# Substitutions in a minibinder against 4-oxalocrotonate tautomerase

The starting design was a helical minibinder of 90 residues, modelled against the enzyme 4-oxalocrotonate tautomerase.

Target sequence: MPLVAIDVSNKISKKMEVSLMKSVYVIIKEVFSLSDQDISIRLTVHETHRFSINIQEDVQNSLDTIISIDCFPGRSIETKKLLFNKIFTSLELLGIPRNTIKIVLREISKDDWGL

Starting binder sequence: SIEGEYAIIEVLIDFMIAEYPDARPELKEIKRQFRIAHKRGESLNFVIRLLKQLLQKFKEKGGTYSDRQLVRSLKILIREVEELQRKIAS

Predicted structure:
């Protein structure tokens, strides 16, 4: 039942936003072996002056992307590493540099989900 | 899972078909061969060869920003397909 929040710079094109959402959806579904109804994704676009992966650098922040995944506990470290690797690879293929991507997985106890 | 790897790679091929009109016919053929190999349980070596031929074509063509992005994306896609092929062969 993952809840996915994707935060992107407004320098990422609308076409790239759609591709990014679709790739993240497919990757989570397949790596976590989920059904289509189990994943919710929202994407938020930020003005560049309000959004930065590395505020002190600014050199390559035009395609800054943060992906936050709330999910149930219990998946192995190997599964989590596979998830991260596939997301990084997919976004790099789309043209988003690896050093502008942050991914966090947040395991939330089943008791804390309003299901 | 192996099935999940096929699904992920197909999504990546679809993105490249959408993004790279100059390579679209070749990428569509690569997608077709990828799906055939998946359905028939066959090696991905022919798909890899087609991808490498396409990569070489655009490395020799050179020039545009789009061509350079295509070359980078192809290198990544080739690596992903080669990884899947190794898993199938093991």
């Amino acid at each position: 039942m993952p809840l996915v929040a994707i935060d992107v710079s407004n320098k990422i094109s609308k076409k790239m936003e759609v591709s990014l959402m679709k790739s993240v959806y497919v990757i989570i579904k397949e790596v976590f072996s989920l059904s289509d109804q189990d994943i919710s994704i929202r994407l938020t676009v930020h003005e560049t002056h309000r959004f930065s992966i590395n505020i002190q650098e600014d050199v390559q922040n035009s395609l800054d992307t943060i992906i936050s995944i709330d999910c149930f506990p219990g998946r192995s470290i190997e599964t989590k590493k596979l998830l991260f690797n596939k997301i990084f690879t997919s976004l790099e293929l789309l043209g988003i540099p690896r050093n502008t991507i942050k991914i966090v997985l947040r395991e939330i106890s089943k008791d804390d989900w309003g299901l | 899972s192996i099935e999940g790897e096929y699904a992920i790679i197909e999504v990546l091929i679809d993105f490249m078909i959408a993004e790279y009109p100059d390579a679209r016919p070749e990428l569509k053929e690569i997608k077709r061969q990828f799906r055939i190999a998946h359905k028939r349980g066959e090696s991905l070596n022919f798909v890899i060869r087609l991808l490498k031929q396409l990569l070489q074509k655009f490395k020799e063509k050179g020039g545009t920003y789009s061509d350079r992005q295509l070359v980078r994306s192809l290198k990544i896609l080739i690596r992903e397909v080669e990884e899947l092929q190794r898993k199938i062969a093991s």

All structures and effects described here are predictions from computer models, and none was checked by experiment.

Binder helices 1 and 4 lay against a mostly helical face of the target. Along helix 1, Ile8 rested on target Ile27, Val11 on Ser23, Leu12 on Ser90 and Leu93, Phe15 on Ser19 and Leu94, and Met16 on Leu93. Salt bridges flanked this nonpolar strip, joining binder Glu5 to target Lys86 and binder Glu19 to target Lys15. On helix 4, Ser73 hydrogen-bonded to the backbone of target Leu93, Ile76 lay against target Glu92 and Leu93, and Glu80 paired with target Lys86 while touching Thr89.

Each design was compared with the template, meaning the best design so far, which was initially the starting sequence. All substitutions were in the binder.

## Design 1

A18G + E80R made predicted binding much weaker. Arg80 formed hydrogen bonds to target Thr89, Ser90 and the Lys86 backbone, but it replaced a salt bridge with a positive charge beside that same lysine. Gly18 made a backbone hydrogen bond to target Lys15. Charge repulsion and glycine's tendency to loosen a helix may each have outweighed the new bonds.

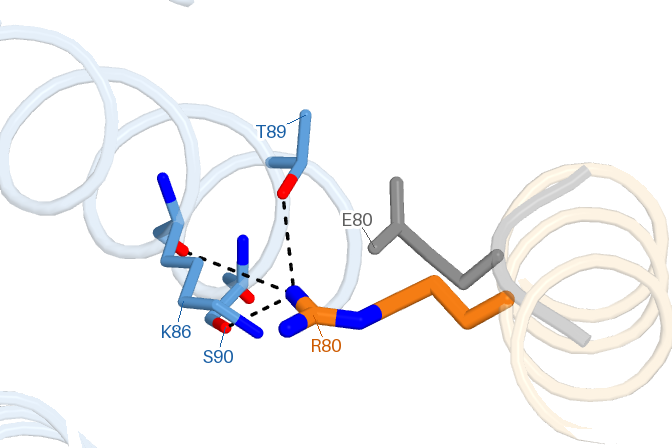
E80R is shown near target Lys86, Thr89 and Ser90, with the old side chain gray, the new one orange and target residues blue. Each close-up shows one of several predicted models, with close polar atoms joined by dashes; the discussion ignores those that don't recur across predictions.

## Design 2

V11I + E19K + Y65E + S73A came out behind in the prediction. The larger Ile11 shifted from target Ser23 to Lys22 and Val26. Reversing the charge at position 19 traded the salt bridge with target Lys15 for a hydrogen bond to the target Leu94 backbone. Ala73 lacked serine's hydrogen bond, and position 65 stayed off the interface. The cost could not be assigned to any one substitution.

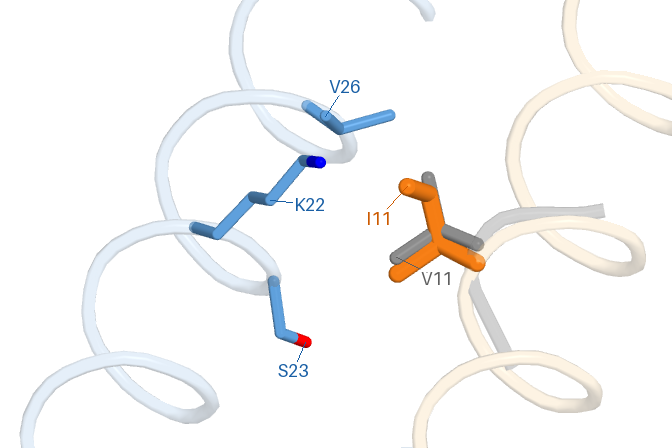
V11I is shown with target Lys22, Ser23 and Val26.

## Design 3

R32K + F58Y was predicted to be neutral. These conservative substitutions sat on helices 2 and 3, and neither position engaged the target steadily before or after, which probably explains the result. Binder Phe15 and Ser73 picked up packing against target Leu93 without evident benefit.

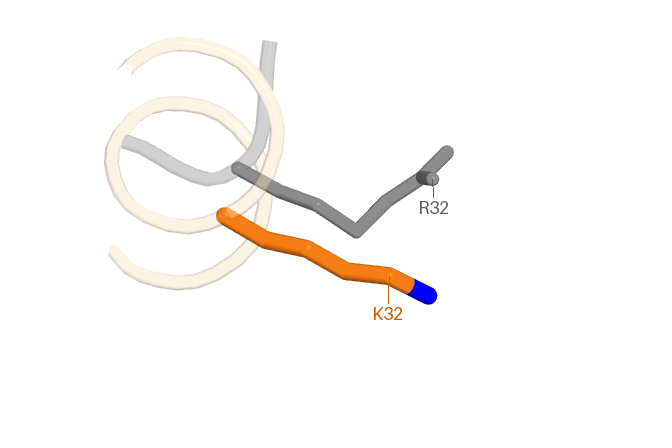
R32K is shown with no target residue near enough to draw.

## Design 4

G4A + I8L + M16L + Q69E performed about as well as the template in silico. Ala4 settled against target Glu30, Leu8 reached target Ser23 as well as Ile27, and Leu16 kept methionine's contact with target Leu93. Glu69 gave up a glancing contact with target Gly95. Elsewhere, binder Ala7 met target Val26, but binder Leu12 lost target Ser90 and binder Glu5 approached the like charge of target Glu30. Small gains and losses may have cancelled.

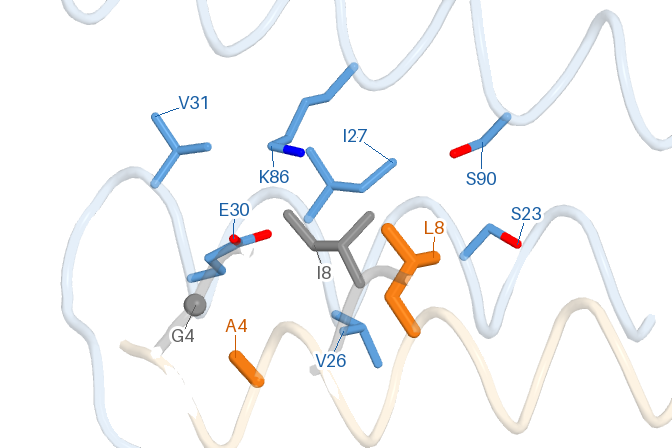
I8L and G4A appear among target residues including Ser23, Val26, Ile27 and Glu30.

## Design 5

S73A + Q85E left predicted binding essentially unchanged. On helix 4, Ala73 replaced the hydrogen bond to the target Leu93 backbone with nonpolar contact to the same residue, while position 85 remained away from the target. The serine hydroxyl therefore seemed dispensable, making S73A a less likely cause of the decline in design 2.

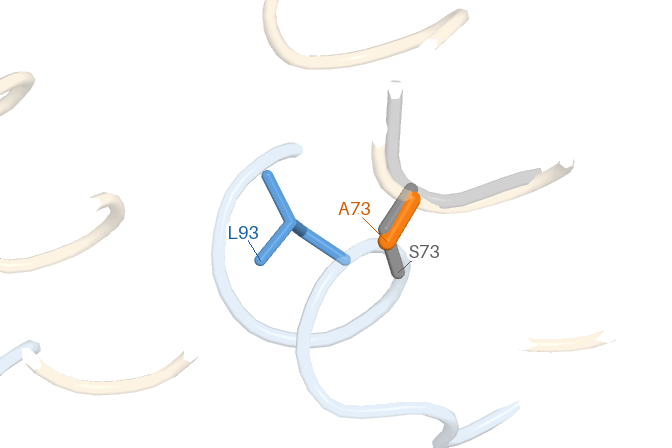
S73A is shown beside target Leu93.

## Design 6

With E5F + V11A + E19A + E80L, the modelled interface deteriorated sharply. The binder could no longer be placed reliably, so its new contacts were unknown. The substitutions removed the glutamates that had paired with target Lys86 and Lys15 and shortened the side chain that had met target Ser23. Losing so much charge complementarity at once was a plausible cause, though no individual salt bridge was shown to be essential.

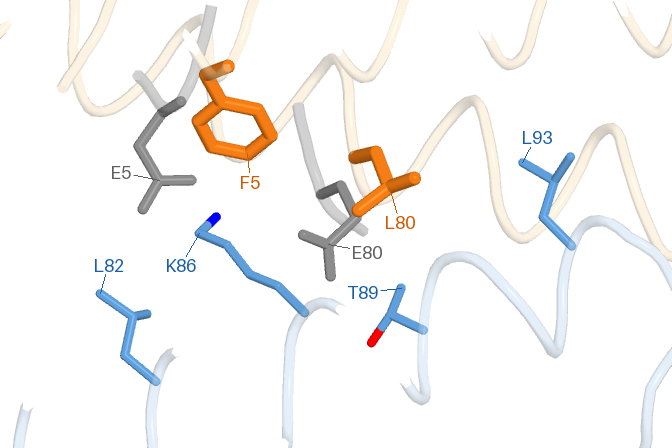
E80L and E5F are drawn with target Leu82, Lys86, Thr89 and Leu93.

## Design 7

L12F + F15H + Q69S + E80L was predicted to be strongly deleterious, and no dependable binding arrangement emerged. In the template, binder Leu12 and Phe15 had covered target Leu93 and Leu94. A bulkier ring at 12 and a more polar one at 15 might suit that greasy patch poorly, although the helix 4 substitutions could also have contributed.

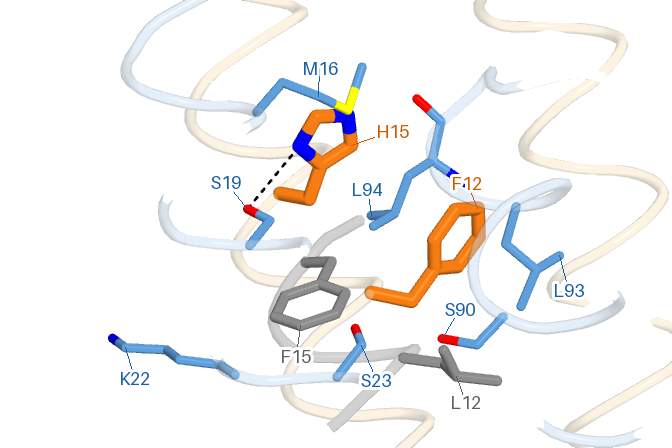
F15H and L12F appear with target residues including Ser19, Ser90, Leu93 and Leu94.

## Design 8

G4R + S73K fell far behind in the prediction, leaving the binder's position uncertain. Binder Gly4 had just grazed target Glu30, and Ser73 had sat against the target Leu93 backbone. Long, positively charged side chains may have been hard to accommodate where such small residues had been, even with a target glutamate nearby.

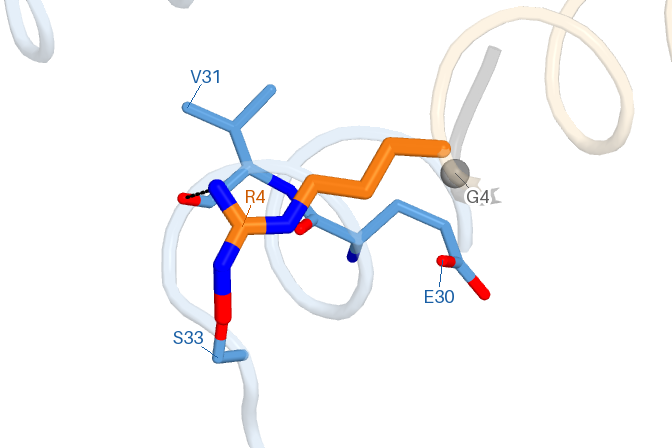
G4R is shown with target Glu30, Val31 and Ser33.

## Design 9

F15M + M16L made predicted binding much stronger, and this design became the template. Met15 kept the ring's contacts with target Ser19 and Leu94 and added Ser23, Ser90 and Leu93. Binder Leu16 stayed on target Leu93, which binder Ser73 now also pressed against. Flexible methionine may have fitted well between the target helices. M16L had been part of the neutral design 4, which hinted at a larger role for F15M, but neither was tested alone.

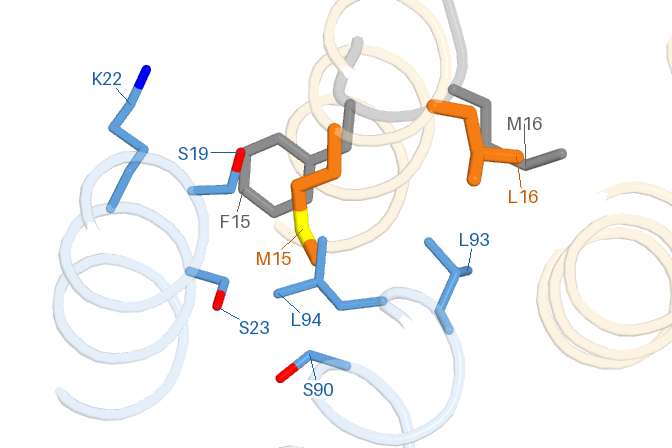
F15M and M16L are drawn with target residues including Ser19, Ser23, Ser90, Leu93 and Leu94.

## Design 10

I8L + E80M greatly underperformed the new template in silico. Leu8 kept target Ile27 and exchanged Glu30 for Val26. Met80 retained target Thr89 but could not form the salt bridge to Lys86. Along helix 1, Ala7 lost target Glu30 and Val11 lost target Ser23 and Val26, while binder Leu12 and Leu77 gained target Leu94 and Leu93, respectively. The pair may have unsettled helix 1 in this background, though the contacts did not clearly account for so large a drop.

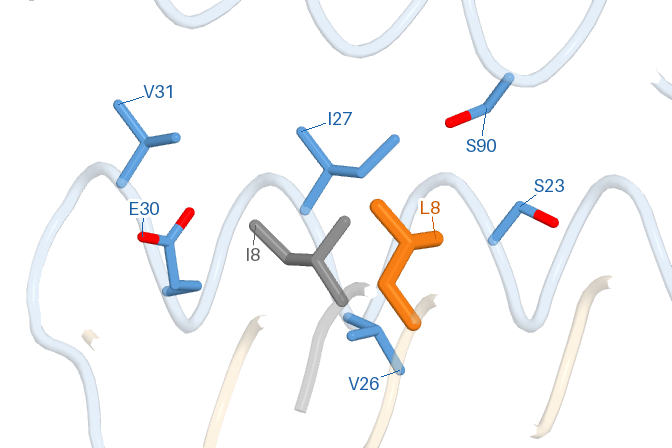
I8L appears among target residues including Ser23, Val26, Ile27 and Glu30.

## Design 11

I8L + M15F + Y65E + E80M came out ahead in the prediction and became the template, with Leu16 carried forward. Leu8 lay on target Ser23 and Ile27, and the restored Phe15 spread across target Lys15, Met16, Ser19 and Leu94. Met80 again touched target Thr89 without a salt bridge. Binder Leu77 gained target Leu93 and binder Ser1 made a backbone hydrogen bond to target Glu30, although binder Glu5 also drew near that acid.

Only M15F + Y65E separated this design from design 10. Since Glu65 made no lasting contact, a reasonable inference was that the preferred residue at 15 depended on the rest of the interface. An indirect effect of Y65E remained possible.

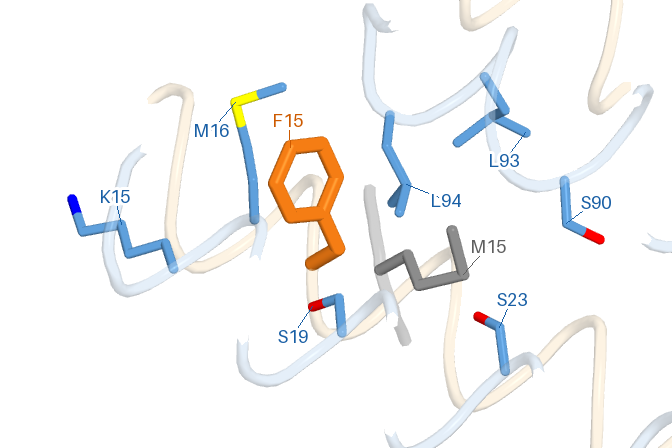
M15F is shown with target residues including Lys15, Met16, Ser19 and Leu94.

## Design 12

G4N + Q69S + S73F + I76L weakened predicted binding severely, and the complex had no reliable geometry. In the template, binder Gln69, Ser73 and Ile76 had clustered around target Leu93, near the end of a target helix. Phenylalanine may have crowded that site, consistent with position 73 tolerating alanine and faring poorly in the lysine design. The other substitutions could not be ruled out.

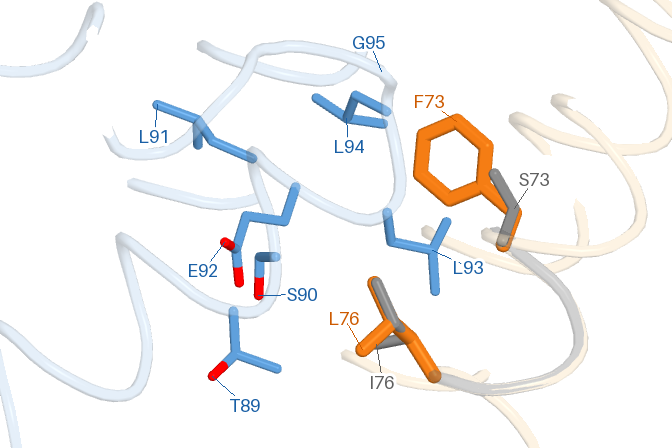
S73F and I76L, laid onto the template's pose, are shown with target residues Thr89 through Gly95.

## Design 13

Under L16G + A18K + E19K + M80S, the modelled interface deteriorated greatly. Gly16 and Ser80 no longer reached target Leu93 and Thr89, and binder Leu12 lost target Ser90. Lys18 kept the backbone hydrogen bond to target Lys15 but brought positive charge close to target Lys22, while Lys19 only skimmed target Leu94. Lost packing and added repulsion probably acted together.

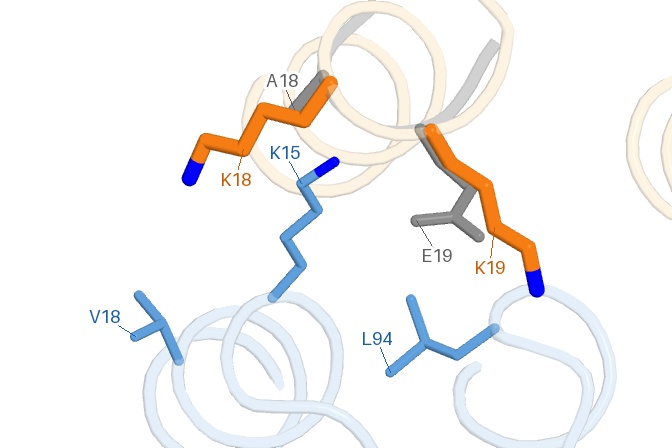
A18K and E19K are drawn with target Lys15, Val18 and Leu94.

## Design 14

L8F + I76N + L77V + M80I underperformed by a wide margin in silico, with no trustworthy placement on the target. Binder Ile76, Leu77 and Met80 had formed a nonpolar surface over target Thr89, Glu92 and Leu93. Polar asparagine and the β-branched valine and isoleucine could have disrupted that surface or helix 4 itself, and Phe8 may have been too bulky beside target Ile27.

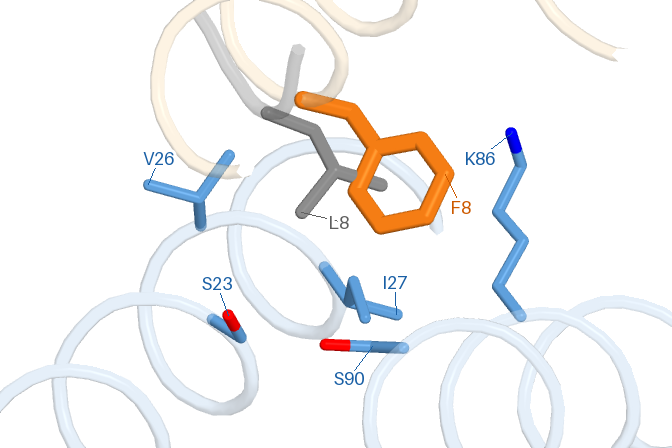
L8F appears with target Ser23, Val26, Ile27, Lys86 and Ser90.

## Design 15

S1R + L8F + L12Y + L16I was predicted to be highly deleterious, and how it sat was unresolved. Besides altering the terminal serine, it replaced the helix 1 leucines that had met target Ser23, Ile27, Ser90 and Leu93. As in designs 7 and 14, aromatic residues at 8 or 12 accompanied a large loss. This suggested limited room, although those residues always came with other substitutions.

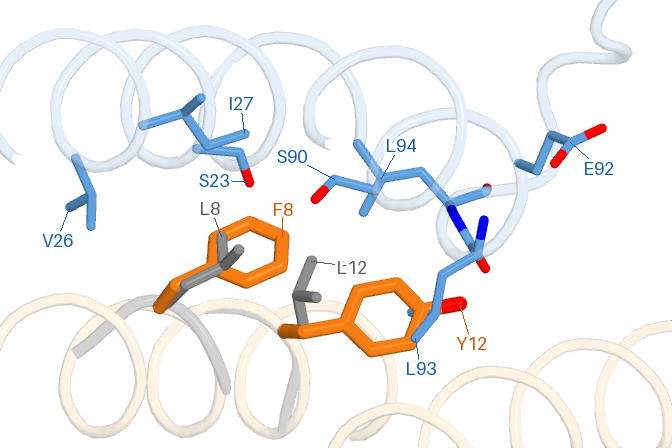
L8F and L12Y are overlaid on the template's pose beside target residues including Ser23, Ile27, Ser90 and Leu93.

## Design 16

E5D + F15Y + Q69R + S73A finished about level in the prediction, so the template was kept. The shorter Asp5 preserved both the salt bridge to target Lys86 and the proximity to target Glu30. Tyr15 retained the ring's packing and added a hydrogen bond to the target Leu94 backbone. Ala73 still rested on target Leu93, and Arg69 had no persistent contact. Conserving charge at 5, shape at 15 and small size at 73 apparently sufficed.

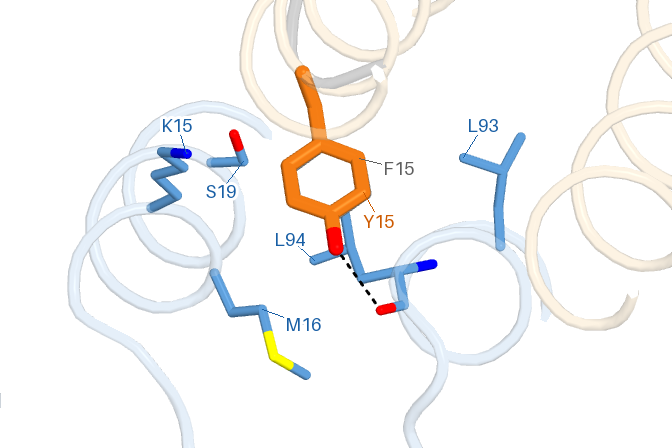
F15Y is shown with target Lys15, Met16, Ser19, Leu93 and Leu94.

## Design 17

With A7M + F15R + A18I + E19D, predicted binding was far weaker. Arg15 hydrogen-bonded to target Ser19 and the Lys15 backbone but lost target Met16. Ile18 touched target Lys15 without alanine's backbone hydrogen bond, Asp19 lost contact, and Met7 only brushed the target. Binder Leu12 gained target Leu94. Placing a charge against that partly nonpolar patch may have cost more than arginine's hydrogen bonds returned, though its effect was not isolated.

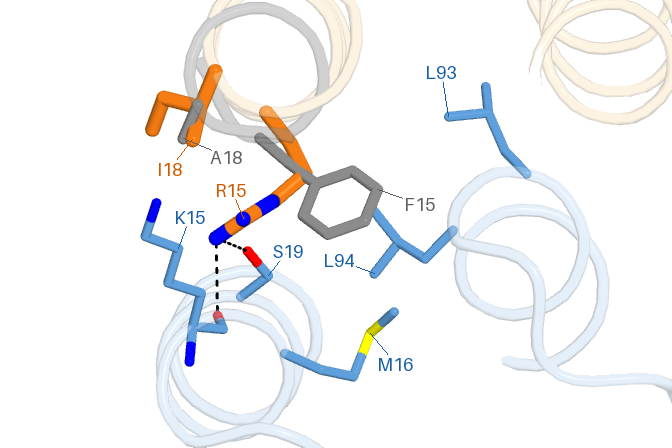
F15R and A18I appear with target Lys15, Met16, Ser19, Leu93 and Leu94.

## Design 18

G4A + L12V + F15L + A18G came out far behind in the prediction and yielded no well-defined complex. Smaller side chains at 12 and 15 may have left target Leu93 and Leu94 poorly covered, while Gly18 removed a methyl group that had met target Lys15. G4A, tolerated in design 4, seemed the least likely cause.

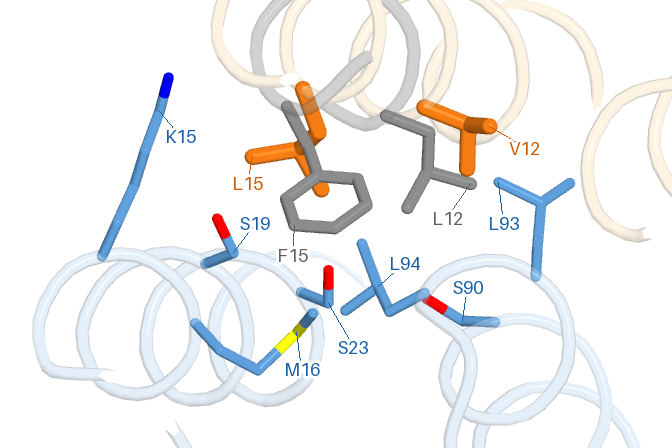
F15L and L12V are drawn with target residues including Met16, Ser19, Ser90, Leu93 and Leu94.

## The final design and what the target favored

Design 11 was the best overall, with much stronger predicted binding than the starting design, from which it differed by I8L + M16L + Y65E + E80M.

Final binder sequence: SIEGEYALIEVLIDFLIAEYPDARPELKEIKRQFRIAHKRGESLNFVIRLLKQLLQKFKEKGGTESDRQLVRSLKILIRMVEELQRKIAS

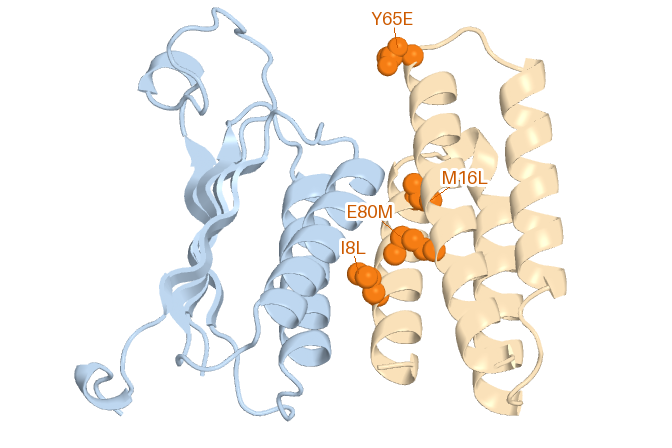
The whole final complex is shown with the target pale blue, the binder pale orange and side chains that differ from the start as orange spheres.

The predictions favored a well-fitted nonpolar surface around target Leu93 and Leu94, supplied by binder Leu12, Phe15 and Leu16 on helix 1 and Ile76 and Leu77 on helix 4. Position 15 suited a large, uncharged side chain: methionine, phenylalanine or tyrosine, depending on the surrounding sequence. Leucine or isoleucine at 8 extended the surface to target Ile27, and a small serine or alanine fitted at 73. At the edges, the leading designs kept an acid at 5 for target Lys86 and either glutamate or, in a suitable background, methionine at 80 against target Thr89.

The predictions disfavored designs with aromatic residues at 8 or 12, bulky residues at 73, shrunken or charged side chains in the nonpolar center, glycine at 16 or 18, or positive charges near target Lys15, Lys22 and Lys86. Because substitutions always came in groups, these preferences were inferences. Across the series, the models tended to favor snug packing and compatible charge over additional hydrogen bonds.